A binder for this site must cover exposed hydrophobic side chains on strands and loops while accommodating the charged groups and backbone hydrogen bonding partners among them. The target was a bacterial DUF2147 domain-containing protein, and the binder was a helical miniprotein of 64 residues. All structures and binding effects here were computed, and only experiments could confirm them.

Target sequence: MRNFLTTIVLVLAVSLSAHAQSIVGKWKTIDDSTGKEKSIVEIYEKDGKYYGQVKKLLNPSKPNPKCDNCEGDEKGKPIEGLVIIKDLQKKGSEYTGGKITDPESGKQYKCTVKLNGKDKLDVRGYIGLSLIGRTQTWKKAD

Starting binder: SRYFSKEQLEYVKELIRELVKKGMSEEDARELVELVERLYAEGEYEALFEIMEQLKDMLKFKGV

Each mutant was made from the incumbent, the best design so far, and compared with it. All swaps were in the binder.

The first mutant combined D to N at position 28 with M to Q at position 58. D28 had formed a salt bridge with target R124, while M58, in the third helix, lay against target Y109, I127, I132 and their neighbours. Predicted affinity fell sharply, and no reliable pose emerged. Putting an amide on that hydrophobic patch may have been costly, as may losing the charge.

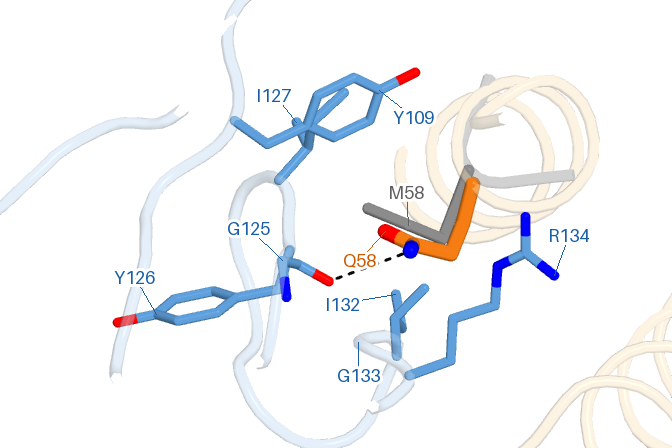
M to Q at position 58, with the old side chain gray, the new one orange, and target residues including Y109, I127 and I132 blue. Here and below, any dashes link polar atoms that lie close in one sampled model; only those that persist from model to model count as bonds in the text.

Next came K to Y at position 22 and F to I at position 61. K22 had touched target R134, and F61, in the binder's tail, rested on target I100, D102 and Y109. Modelled affinity was greatly lowered. The binder could not be placed with confidence, leaving the blame unassigned.

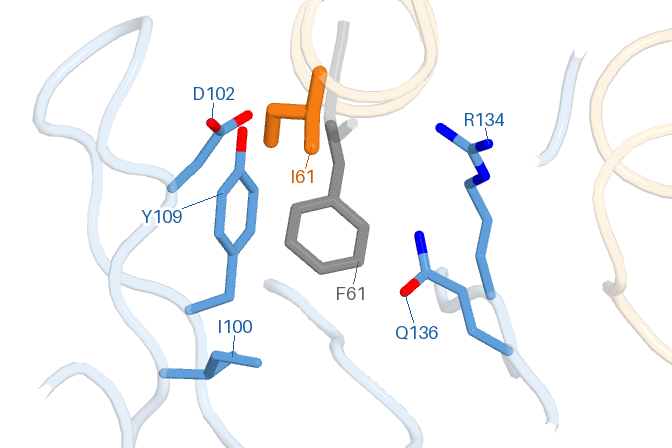
F to I at position 61, overlaid on the earlier pose near target I100, D102 and Y109.

One mutant joined Q to N at position 54, D to S at position 57 and M to I at position 58. All three old residues had touched target I127, and D57 paired with target K107. Computed engagement improved, making this the incumbent. N54 kept its contacts, S57 hydrogen bonded to target Y109, and I58 covered much of methionine's patch. The stiffer isoleucine may have helped offset lost salt bridges to target K107 and R124, though no swap was isolated.

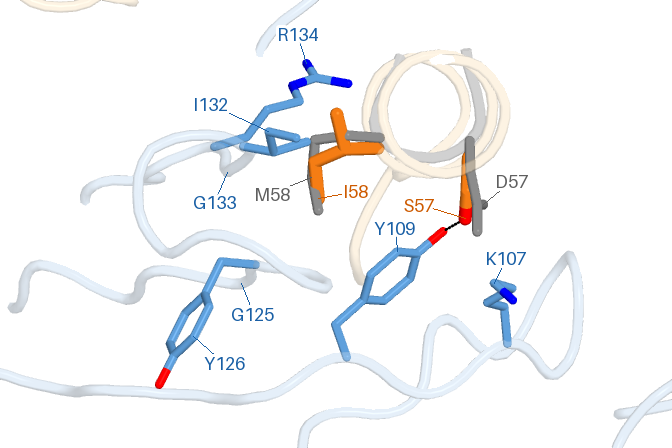
M to I at position 58 and D to S at position 57, beside target K107, Y109 and I132.

L to M at position 59 was paired with V to N at position 64. L59 had made a backbone hydrogen bond with target R134, and the terminal V64 nestled against target V54, I84 and P103. After these swaps, binding was predicted to be far looser, with no dependable pose. Asparagine plausibly suited valine's nonpolar surroundings poorly.

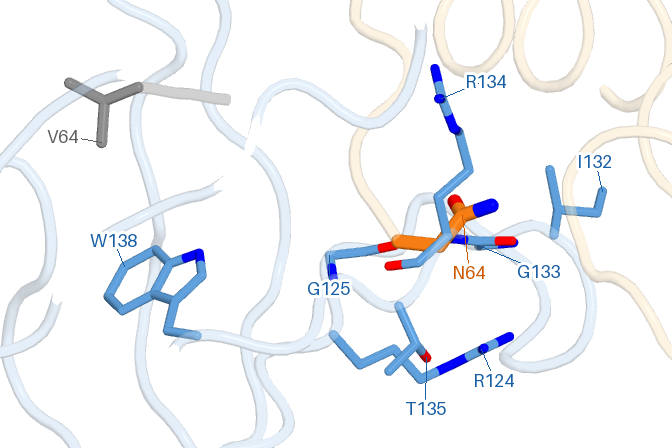
V to N at position 64, overlaid on the earlier pose with target R134, T135 and W138.

Another mutant carried M to Q at position 24, L to E at position 55 and F to A at position 61. M24 had grazed target L131, L55 leaned on target I132, and F61 covered target I100 and Y109. The prediction: a much worse binder. No trustworthy complex emerged, perhaps because so much hydrophobic surface went at once.

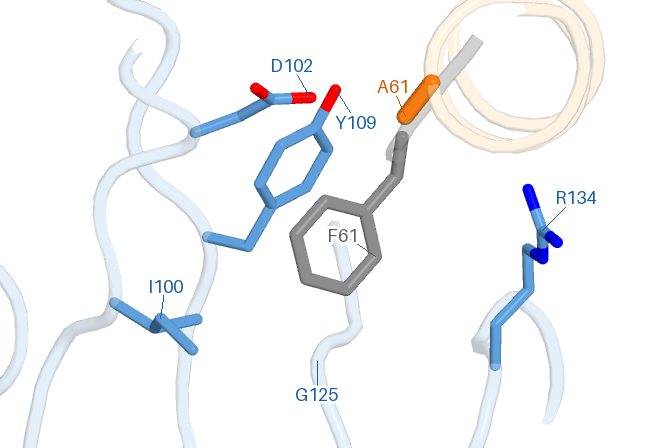
F to A at position 61, overlaid on the earlier pose near target I100, D102 and Y109.

D to N at position 28 was tried with N to V at position 54 and S to H at position 57. The old residues had met target L131, I127 and Y109, respectively. For this mutant, predicted affinity dropped steeply, and the pose was uncertain. Histidine might have crowded the place where serine hydrogen bonded.

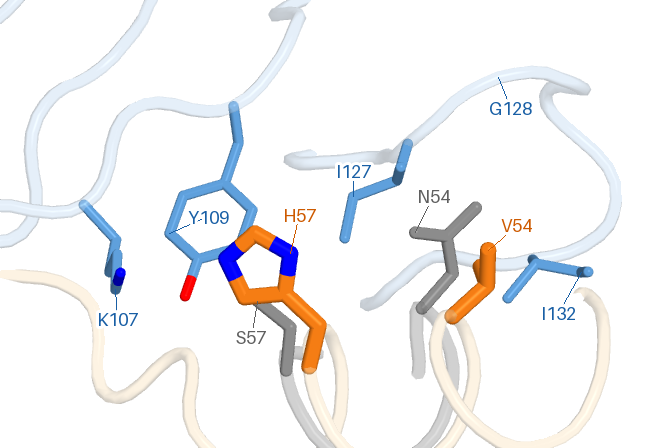
S to H at position 57 and N to V at position 54, with target Y109, I127 and I132.

Then came D to F at position 28, I to Y at position 58 and K to M at position 62. D28 had touched target L131, I58 occupied the hydrophobic patch, and K62 made backbone hydrogen bonds with target K38, D102 and Q136. Computed affinity was far below the incumbent's, without a convincing pose. Tyrosine may have been too bulky at position 58.

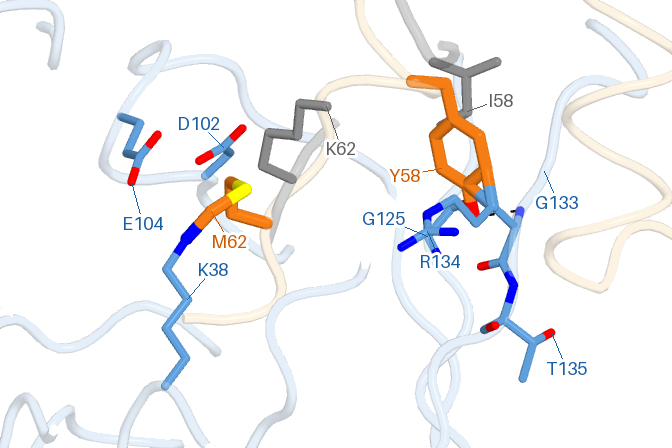
I to Y at position 58 and K to M at position 62, with target K38, D102 and R134.

M to V at position 24 altered a loop residue that only brushed target L131. Modelled engagement was greatly reduced. V24 grazed target G133 instead, and binder I58 lost contact with target I127. These modest shifts did not readily explain so large a penalty.

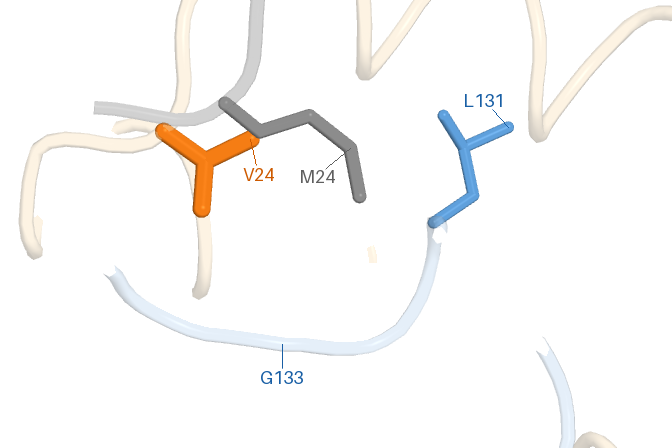
M to V at position 24, near target L131 and G133.

G to F at position 63 changed a tail residue that had skimmed target K38, D102, P103 and Q136. After this swap, the binder was expected to bind far more tightly, and it became the incumbent. F63 settled against target I100, V123, R134, T135 and Q136 and made a backbone hydrogen bond with target K38. The ring probably filled space that glycine had left empty.

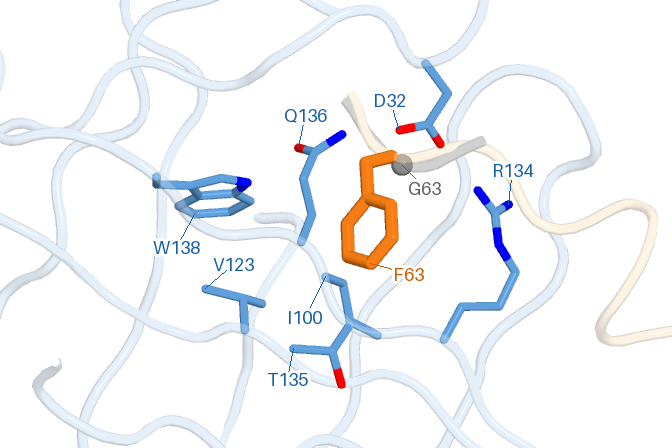
G to F at position 63, among target I100, V123, R134 and Q136.

L to A at position 19 accompanied K to E at position 60. L19 had pressed on target R134, while K60 scarcely reached target D102. The result was a better predicted binder and a new incumbent. A19 only grazed target R134, and E60 formed a salt bridge with target K107. Binder K22, G23 and D28 regained polar bonds to target R134, T135 and R124. Charge pairing, extra room beside the arginine, or both may have helped.

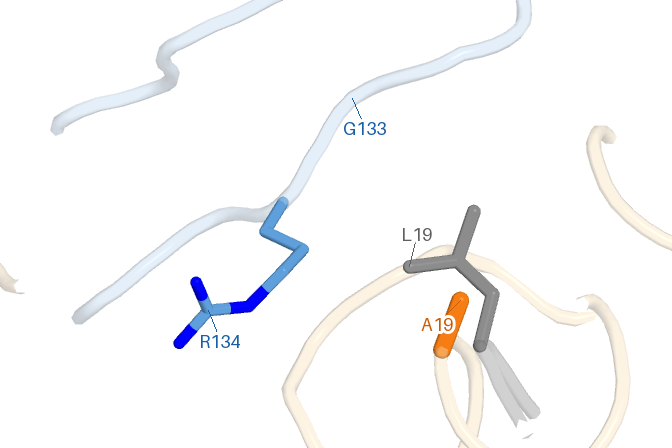
L to A at position 19, near target G133 and R134.

S to D at position 57 restored the starting residue where serine had hydrogen bonded to target Y109. Predicted affinity stayed about level, so the incumbent remained. D57 also bonded to that tyrosine and added a salt bridge to target K107, whose benefit may have been offset by the cost of stripping water from the charges.

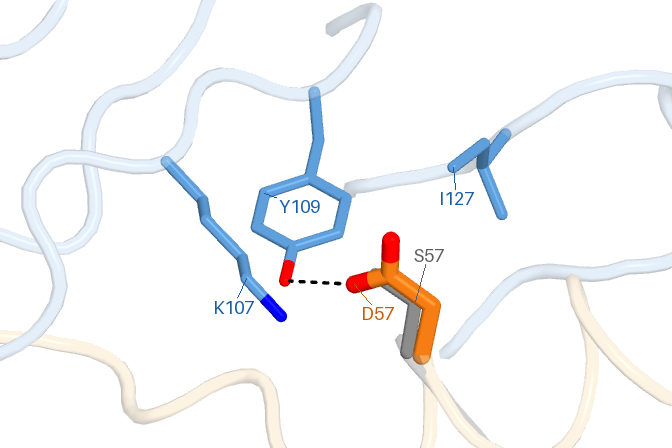
S to D at position 57, beside target K107, Y109 and I127.

Consider F to Q at position 61, where the ring had lain on target I100, D102 and Y109. Modelled affinity was lowered sharply. Q61 kept the backbone hydrogen bond to target R134 and touched target Y109 and G125, but left I100 and D102. This suggested that the ring's packing mattered beyond the backbone bond.

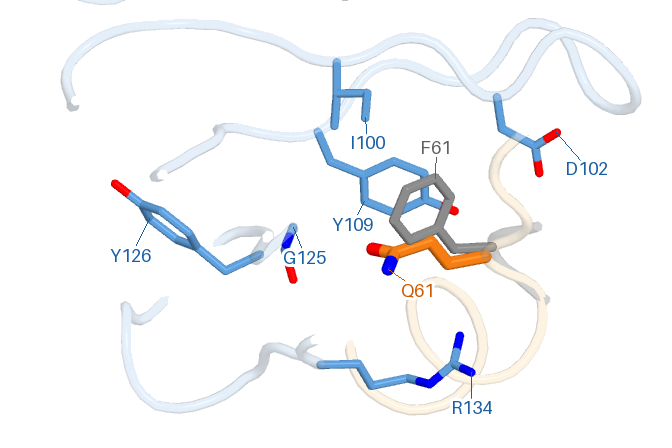
F to Q at position 61, with target I100, D102, Y109 and G125.

D to H at position 28, I to M at position 58 and F to M at position 61 came together. D28 had paired with target R124, while I58 and F61 both met target Y109. Computed engagement was much reduced. H28 made a hydrogen bond in place of the salt bridge, M58 lost target Y109, Y126 and I127, and M61 lost target D102. Flexible methionines perhaps fitted less snugly.

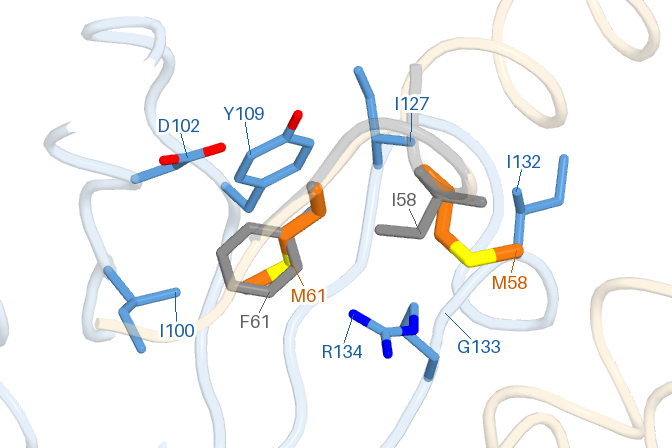
I to M at position 58 and F to M at position 61, with target I100, Y109 and I127.

F to Y at position 61 added a hydroxyl to the ring touching target I100, D102 and Y109. Afterwards, binding was predicted to be looser. Y61 kept the same contacts, so they offered no explanation, though the hydroxyl may have lacked a good partner.

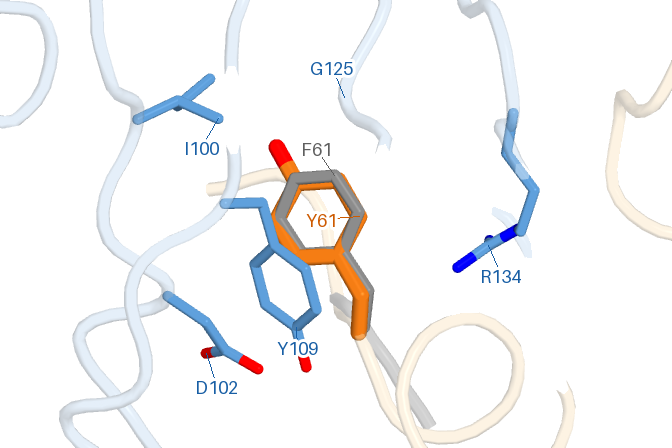
F to Y at position 61, beside target I100, D102 and Y109.

K to N at position 22 and L to Y at position 55 replaced residues resting on target R134 and I132, respectively. The computed verdict: a far worse binder. Y55 kept its contact, but N22 had no lasting partner, and binder G23 and D28 lost their bonds to the target. Either swap could have unsettled that side of the interface.

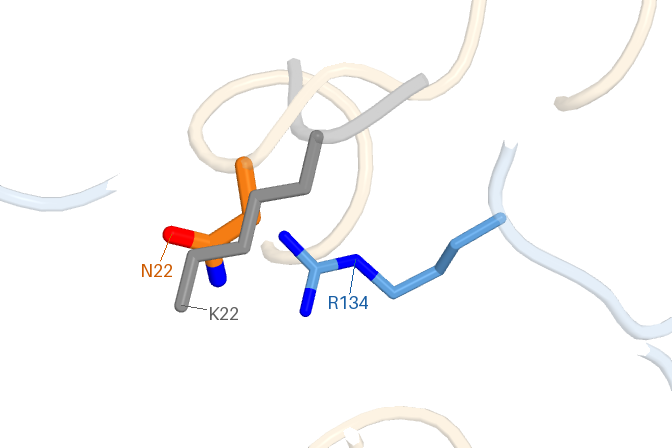
K to N at position 22, near target R134.

K to W at position 22 was combined with I to D at position 58. Both old residues had contacted target R134, and I58 also covered the hydrophobic patch. For this mutant, predicted affinity plunged, and no reliable pose was found. Burying a carboxylate was a plausible cause, although tryptophan may have contributed.

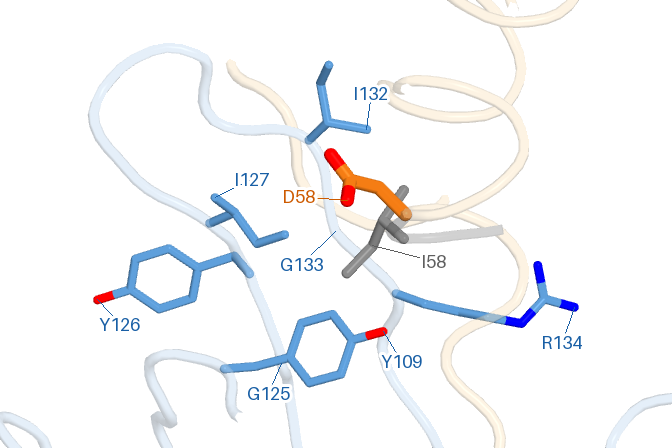
I to D at position 58, among target Y109, Y126, I127 and I132.

Take E to R at position 18 with L to A at position 59. E18 had no persistent target contact, and L59 only brushed target R134. Modelled affinity was greatly lowered. Neither new residue held the target, and binder K22 and G23 lost their backbone hydrogen bonds to it. The effect was probably indirect, perhaps through helix positioning.

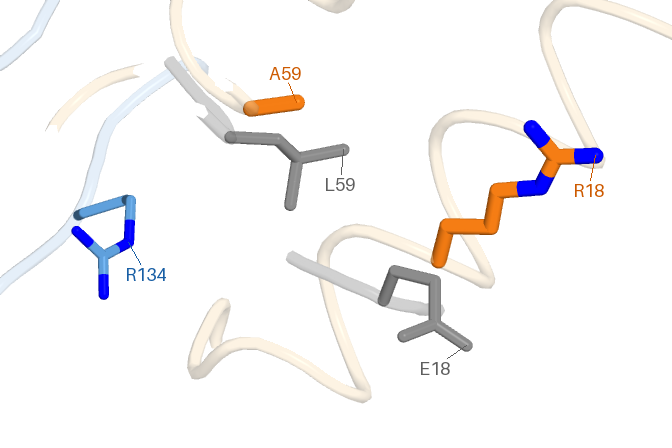
L to A at position 59 and E to R at position 18, with target R134.

E to K at position 27 joined I to M at position 58 and F to M at position 61. E27 had lacked a steady target partner, whereas I58 and F61 spanned target I100, Y109 and I127. Predicted engagement was strongly reduced. K27 found no partner either, M58 lost target Y109, Y126 and I127, and M61 lost target I100 and D102. Poorer packing by the methionine pair was again a likely factor.

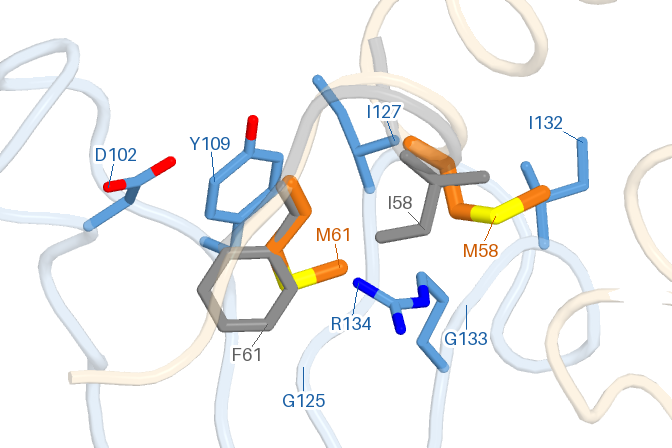
I to M at position 58 and F to M at position 61, with target D102, Y109 and I127.

I to M at position 58 was also tried with L to A at position 59 and F to N at position 63. All three old residues had reached target R134, L59 only lightly, and F63 also lay on target V123, T135 and Q136. After these swaps, binding was expected to be much looser, with no credible pose. Losing the ring probably hurt, though its share could not be separated.

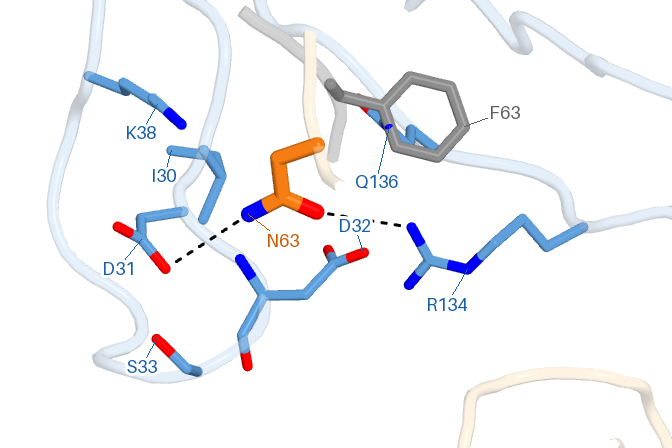
F to N at position 63, with target D32, K38, R134 and Q136.

The best design overall carried L to A at position 19, Q to N at position 54, D to S at position 57, M to I at position 58, K to E at position 60 and G to F at position 63. It was predicted to bind far better than the start, with a confidently modelled interface.

Final binder: SRYFSKEQLEYVKELIREAVKKGMSEEDARELVELVERLYAEGEYEALFEIMENLKSILEFKFV

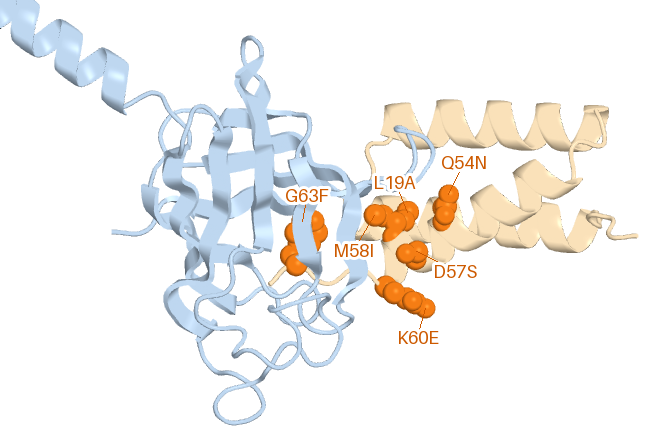
The final complex, with the target pale blue, the binder pale orange and side chains that differ from the start as orange spheres.

For this target, the predictions favored hydrophobic side chains of particular shapes along the binder's third helix and tail. The clearest evidence was for phenylalanine at position 63, against target V123 and R134, and at position 61, against target I100 and Y109, where even tyrosine fared worse. Combined swaps pointed to isoleucine at position 58 and to keeping the aliphatic L55 and V64.

Around that core, the favored design placed acids at positions 28 and 60, opposite target R124 and K107, and kept the backbone hydrogen bonds of binder K22 and G23. At position 57, serine and aspartate served about equally as partners for target Y109. The predictions argued against polar residues at the hydrophobic anchors, against methionine at positions 58 and 61 together, and against assuming that a residue with little target contact, such as binder M24, was free to change.